# Tuning an antibody against a mixed polar and hydrophobic surface

The site on this bacterial AbrB/MazE/SpoVT family DNA-binding domain-containing protein mixes hydrophobic and charged side chains along its strands. A binder has to cover the former without leaving the latter buried and unpaired.

Target: MIDGSGRMEFDDVEVIRDANLILMCRVGTKVVAVPPLRMLPGTTIARMGDRGRLVLPREVALNLGLV

Starting antibody Fv: VH: QVQLQQWGAGLLKPSETLSLTCAVYGGSFSNYLWSWIRQPPGKGLEWIGEIFDEIVLSYNPSLKSRVTMSVDTSKNQFSLKVSSVTAADTAVYFCARTDFELLAIDVWGKGTTVTVSS VL: QSVLTQPPSASGTPGQRVSISCSGSSSNIGAQSVWWYQQLPGTAPKLLIFSNSKRPSGVPDRFSGSKSGTSASLAISGLRSEDEADYYCAAWDSSLKMTVFGTGTKVTVL

Predicted complex (target, then binder):
């Protein structure tokens, strides 16, 4: 969800792989490769098998095709 | 319905570089993991690595120093190179797809037999 | 060394039940789903079981899987001669960042 700060929140996100510099996340019907360094505070997912919240800059979410 | 066709040189001399290619037909390349697995004669399966799109996610740590995987997205192909081969690299090499809903390898190529001579 | 250990062989007569164990660790079976593969001689492996116990379309319900702790089991009920094959368990290992396979079990129908 957007809170007016240029952040986007996604709930019920599943981590299906964790690689050295990439988390592969299922967001709705999409699977995207998210750099952990671009994740914002409020993100609760970190490793394969986690299910929770993903918070991203709006630009990153747009570039991943999540909006 | 998706099919994996693989090819490459089957007979190598020690110290050469093994090069294999896998082409994806009848299905999407996007939103799947692509991997290579090998099986030495009479032995079990050994996972080599996997990729997503053009990103190599991981390599088998025991092979990482000699292995390179790559993608040609314009042709829906992905490739494996193994440098400095020895007789221990003799195996059937499979390309494979992992489906995200199954989180399992669900489609395998038919395999390419690679023999490293002495 | 292999990370997932299976018995090297198992056997039964037609109609019997055969079980294959797969022993792993907290970094693989203990934390991740288990898959099972059937490999007929001279062929690529075929997926039999995913998510510990689910069957893909076309796999008969006489194949069943289970997981407990760091171990998994494949059962073949109503054993048939076409079930003679090698069987492999597999799981993701979070420490190695790779798929690990079991040592393999040859099933023989007597």
């Amino acid at each position: 969800m957007i809170d007016g700060s240029g952040r986007m929140e996604f709930d019920d996100v599943e981590v299906i792989r964790d690689a050295n510099l990439i988390l592969m996340c299922r967001v709705g019907t999409k699977v995207v490769a998210v750099p952990p360094l671009r994740m914002l505070p409020g993100t609760t997912i970190a490793r394969m098998g986690d299910r929770g919240r993903l918070v991203l800059p709006r630009e990153v979410a747009l570039n991943l095709g999540l909006v | 319905q998706v099919q994996l066709q693989q090819w490459g040189a089957g007979l190598l001399k020690p110290s050469e570089t093994l090069s294999l290619t896998c082409a994806v037909y009848g299905g999407s390349f996007s939103n799947y993991l692509w991997s290579w697995i090998r099986q030495p004669p009479g032995k079990g399966l050994e996972w080599i690595g996997e990729i997503f799109d053009e990103i190599v996610l991981s390599y088998n740590p025991s092979l990482k120093s000699r292995v390179t995987m790559s993608v040609d997205t314009s042709k829906n192909q992905f490739s494996l190179k193994v440098s400095s081969v020895t007789a221990a690299d003799t195996a059937v090499y499979f390309c494979a797809r992992t489906d995200f809903e199954l989180l399992a390898i669900d489609v395998w190529g038919k395999g390419t037999t690679v023999t490293v001579s002495s | 060394q292999s990370v997932l250990t299976q018995p090297p062989s198992a056997s039964g007569t037609p109609g019997q039940r055969v079980s294959i164990s797969c022993s792993g660790s907290s970094s693989n079976i203990g934390a991740q789903s288990v898959w099972w593969y059937q490999q007929l001689p001279g062929t690529a492996p075929k997926l039999l079981i995913f998510s510990n116990s689910k069957r893909p379309s076309g796999v008969p319900d006489r194949f069943s899987g289970s997981k407990s702790g760091t171990s998994a089991s494949l059962a073949i009920s109503g054993l048939r001669s076409e079930d003679e094959a090698d069987y492999y368990c597999a799981a993701w290992d979070s420490s190695l960042k790779m798929t690990v396979f079991g040592t393999g079990t040859k099933v023989t129908v007597l």

All structures and binding effects here come from computation, not experiment. Antibody residues are marked HC or LC for heavy or light chain, unmarked residues belong to the target, and numbering is sequential along each chain. Each variant is built from and compared with the reference, the best design so far.

## HC E50T/F100W/E101W

Against the starting reference, HC E50T/F100W/E101W is predicted to bind far worse. Originally, HC E50 and HC E101 form salt bridges with R17 and R26, while HC F100 covers I16, M24 and V31. The variant cannot be placed reliably, so lost charge and added bulk are both only suspects.

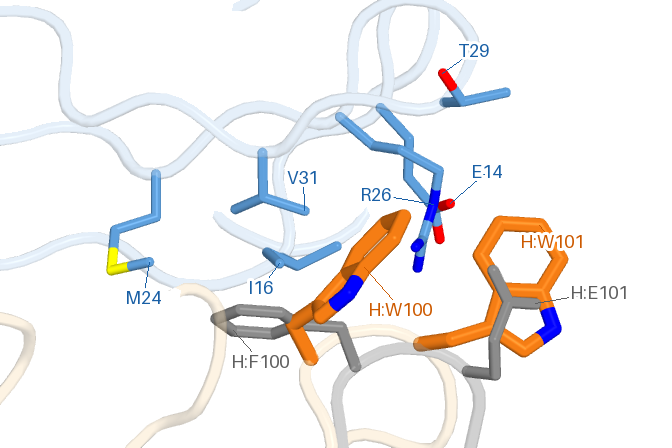
HC F100W/E101W is overlaid on the earlier pose near I16, M24, R26 and V31, with old side chains gray, new ones orange and target residues blue. Each close-up shows one of several predicted models, with close polar atoms joined by dashes; the text goes by what most predictions agree on, which may be fewer bonds.

## HC E101D

With HC E101D, predicted binding appears unaffected. The shorter acid in CDR-H3 still pairs with R26, suggesting that this salt bridge tolerates a change in reach.

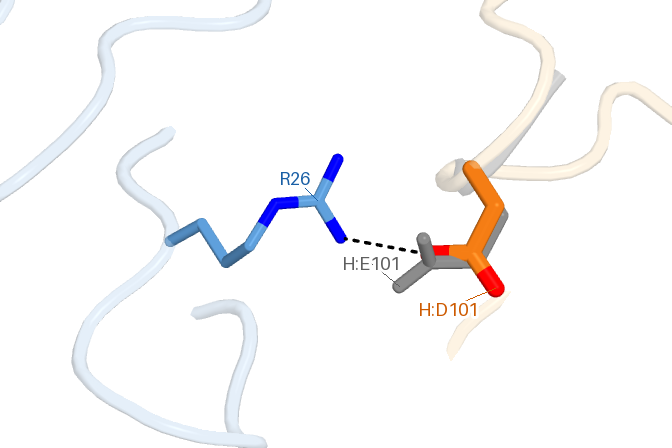
HC E101D is shown beside R26.

## LC W92Y

LC W92Y is classed as neutral for predicted affinity. At this CDR-L3 position, tyrosine lies against R17 and M48 as tryptophan does, so either ring seems adequate in this pose. HC I55 also picks up I22.

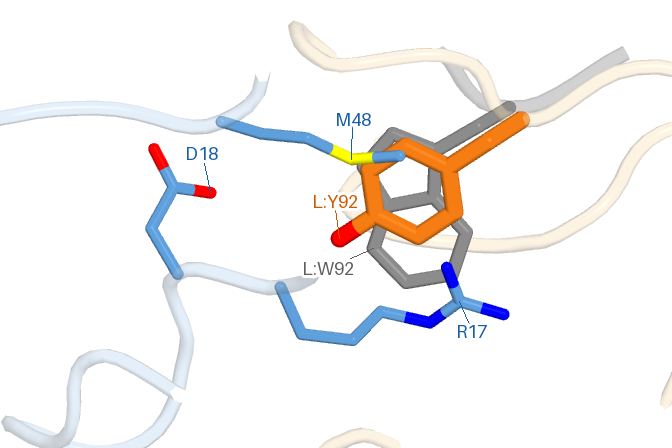
LC W92Y is shown with R17, D18 and M48.

## LC A31I

LC A31I seems to leave modelled affinity intact. The CDR-L1 alanine has no steady partner, and isoleucine only grazes R47. Elsewhere, HC L57 meets R17 and LC Q32 hydrogen-bonds to the M48 backbone, without evident benefit.

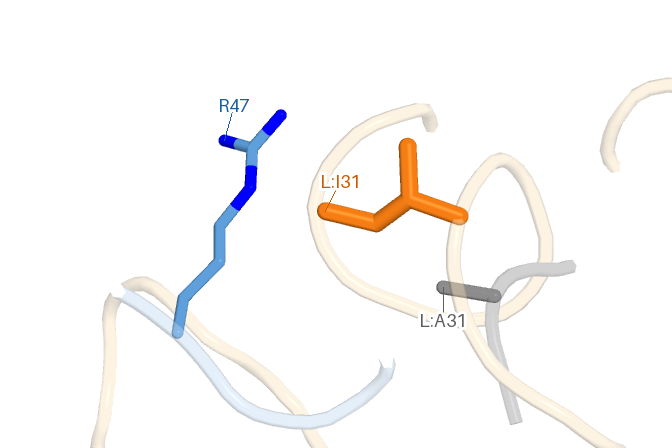
LC A31I is shown near R47.

## HC F52Y/F100L/L103I

Compared with the reference, HC F52Y/F100L/L103I has equivalent predicted binding. HC Y52 in CDR-H2 keeps M24 and adds packing and a backbone hydrogen bond at V31. In CDR-H3, the smaller HC L100 loses I16 and M24, while HC I103 remains loosely engaged. Gains and losses may cancel.

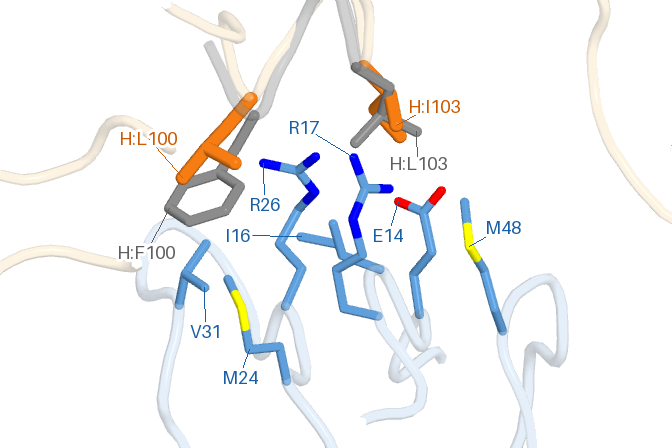
HC F100L/L103I is shown among I16, R17, M24, R26 and V31.

## LC S94N

In the presence of LC S94N, computed binding appears unchanged. This CDR-L3 position goes from no steady contact to brushing M48. The starting design remains the reference.

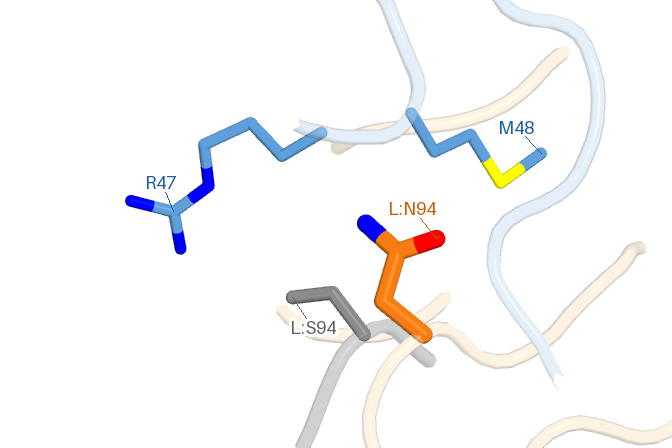
LC S94N is shown near R47 and M48.

## HC I55L/S58Q and LC S94N

HC I55L/S58Q with LC S94N is predicted to be strongly affinity-enhancing, and becomes the reference. In CDR-H2, HC L55 rests on L21, whereas the isoleucine only skims A33. HC Q58 gains a light touch on N20, and LC N94 on M48.

The whole pose shifts. HC F52 and HC L57 move from M24 to I22, the HC L57 backbone hydrogen-bonds to N20, and HC E50 loses its salt bridge with R17. A better fit around the N20–L21 loop plausibly outweighs that loss. LC S94N is neutral alone, which suggests a role for the HC swaps, but neither is isolated.

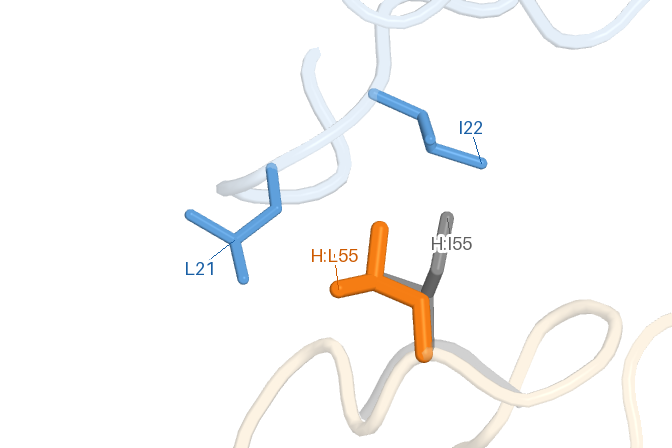
HC I55L is shown with L21 and I22, the old binder overlaid on the new pose.

## LC W92Y on the new reference

LC W92Y now seems to enhance predicted affinity, and is carried forward. Tryptophan here contacts R17 and A19. Tyrosine keeps both, adds D18 and hydrogen-bonds to its backbone, although LC Q32 loses a hydrogen bond to I16 and LC K97 loses packing against D18. The same swap is neutral in the starting design, so its value probably depends on the shifted pose.

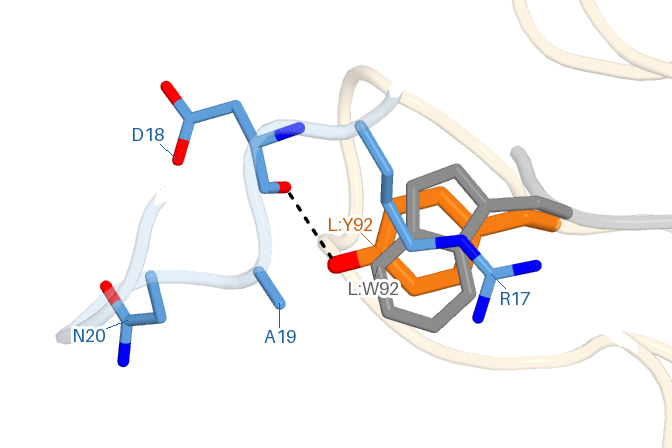
LC W92Y is shown with R17, D18, A19 and N20.

## HC L33V

Set against this reference, HC L33V is predicted to bind far worse. The CDR-H1 leucine sits against M24, and the variant has no dependable pose. Valine is also hydrophobic, but may be too short to reach the methionine.

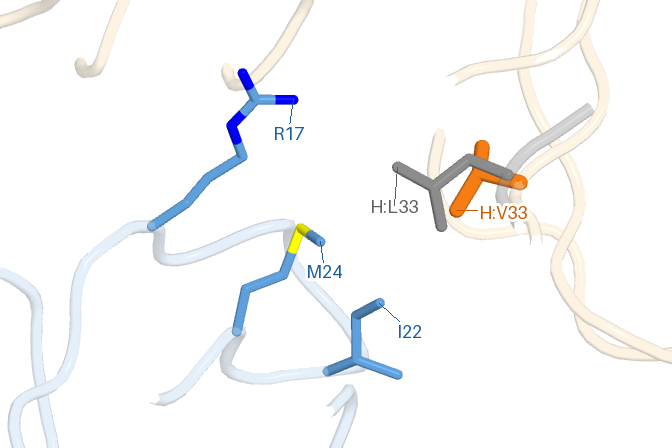
HC L33V is overlaid on the earlier pose near R17, I22 and M24.

## HC V56Y/L57H/L103R

With HC V56Y/L57H/L103R, modelled binding appears diminished. The pose moves, and HC Y56 reaches R17, I22 and M24 where valine only grazes L21. HC H57 keeps the backbone bond to N20 but loses I22.

HC L103 packs against I16, R17 and M24 and makes a backbone hydrogen bond to R17. Arginine trades all this for a salt bridge with E14, close to the positive R26 and R51. Repulsion and lost packing could both contribute, though the swaps are not tested separately.

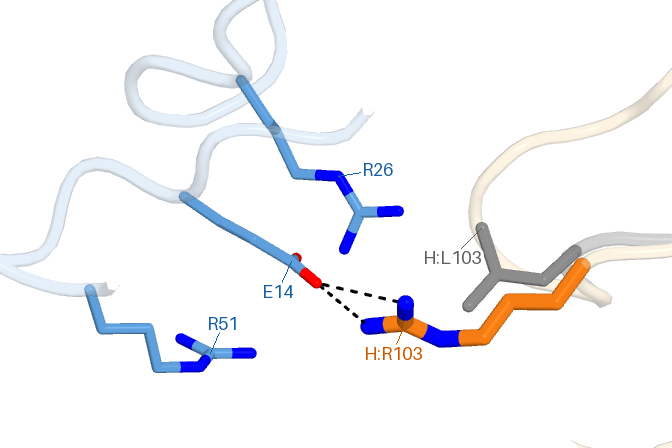
HC L103R is shown with E14, R26 and R51, the old binder overlaid on the new pose.

## HC L57V

HC L57V is classed as sharply reducing predicted affinity. Leucine supplies packing on I22 and a backbone bond to N20, while valine yields no trustworthy pose. Its shorter, beta-branched side chain may miss I22 or disturb the CDR-H2 backbone.

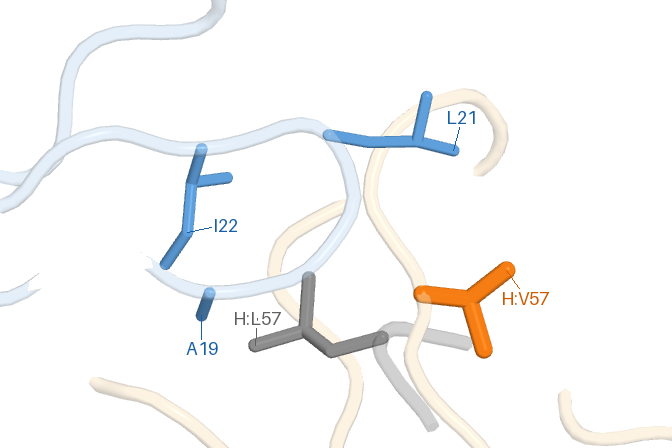
HC L57V is shown with A19, L21 and I22.

## HC F52M and LC Y92D/K97R

HC F52M with LC Y92D/K97R seems to diminish computed affinity greatly. In the reference, HC F52 covers I22 and A33, LC Y92 spans R17 to A19, and LC K97 pairs with D18. The variant's placement is uncertain. Removing two rings and putting an acid near D18 are plausible causes that cannot be separated here.

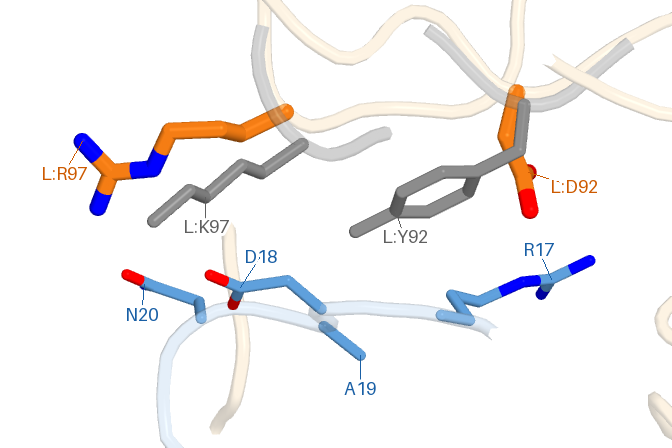
LC Y92D/K97R is overlaid on the earlier pose beside R17, D18, A19 and N20.

## HC T98V

Relative to the reference, HC T98V is judged far worse in predicted binding. This CDR-H3 threonine has no steady target contact, and valine merely brushes R17, yet the pose shifts. HC E50 regains its R17 salt bridge, while HC L33 loses M24 and HC F52 loses I22 and A33. Direct contacts do not explain the shift, though the hydroxyl might support the loop's shape.

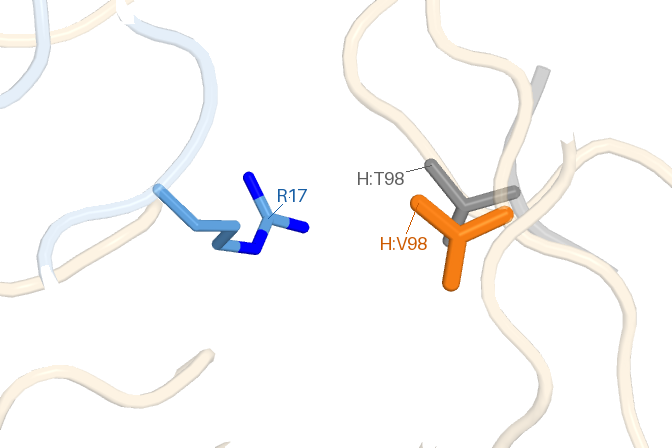
HC T98V is shown near R17, the old binder overlaid on the new pose.

## HC D53N/Q58S and LC N94D

With HC D53N/Q58S and LC N94D, predicted binding appears greatly diminished. HC position 53 in CDR-H2 has no steady partner either way, HC S58 grazes A19 instead of N20, and LC D94 gains a salt bridge with R47. The contacts partly revert to the starting pattern: HC F52 returns to M24, HC E50 pairs with R17, and HC L57 loses N20 and I22. The added salt bridges apparently cannot compensate.

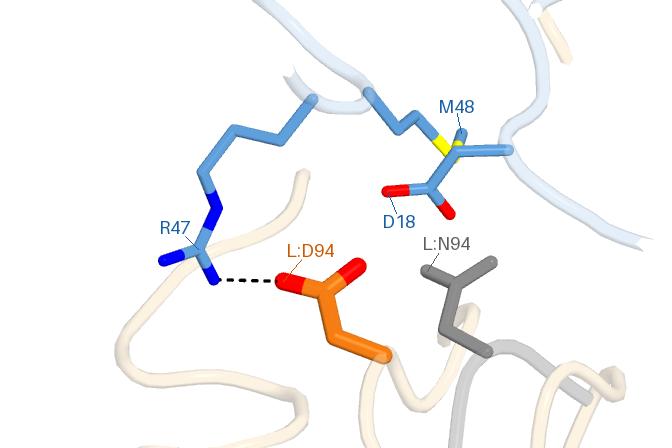
LC N94D is shown with D18, R47 and M48.

## HC Q58M

HC Q58M is predicted to be strongly affinity-reducing. Glutamine only lightly touches N20, and methionine gives no reliable pose. The polar amide may matter, but such a faint contact does not explain so large a loss.

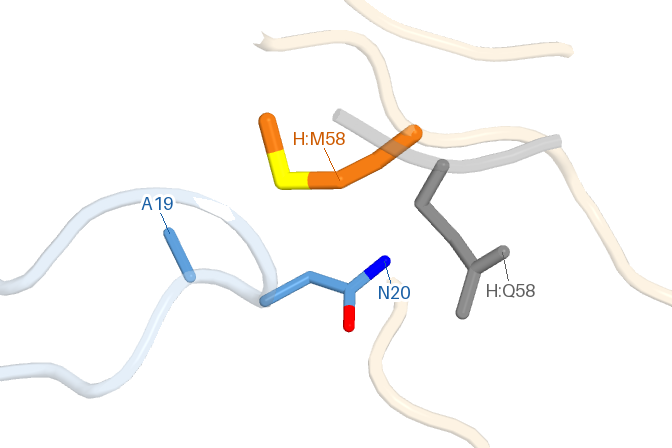
HC Q58M is overlaid on the earlier pose near A19 and N20.

## The resulting design and what the target wants

The best design carries HC I55L/S58Q and LC W92Y/S94N. It is predicted to bind far better than the start, with moderate confidence in the modelled interface.

Final sequence: VH: QVQLQQWGAGLLKPSETLSLTCAVYGGSFSNYLWSWIRQPPGKGLEWIGEIFDELVLQYNPSLKSRVTMSVDTSKNQFSLKVSSVTAADTAVYFCARTDFELLAIDVWGKGTTVTVSS VL: QSVLTQPPSASGTPGQRVSISCSGSSSNIGAQSVWWYQQLPGTAPKLLIFSNSKRPSGVPDRFSGSKSGTSASLAISGLRSEDEADYYCAAYDNSLKMTVFGTGTKVTVL

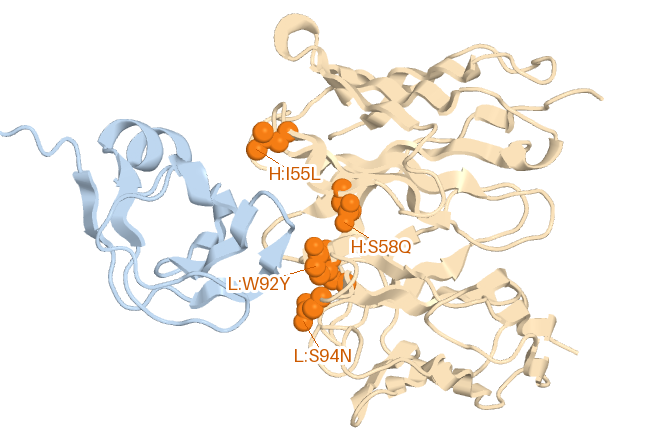
The final complex shows the target in pale blue and the binder in pale orange, with changed side chains as orange spheres.

The predictions favor hydrophobic cover across the strands: HC L33 on M24, HC F52 on I22 and A33, HC L57 on I22, HC F100 on M24 and V31 to A33, and HC L103 on I16, R17 and M24. Polar contacts complete the fit. The backbones of HC L57 and HC L103 bond to N20 and R17, LC Y92 and HC E101 bond to the backbones of D18 and V31, and LC K97 supplies a positive charge for D18.

They also favor keeping leucine over valine at HC 33 and HC 57, and retaining the polar HC Q58 and HC T98 despite little or no direct contact. They disfavor trading packing for salt bridges, as variants that gain one while pulling HC F52 off I22 fare worse.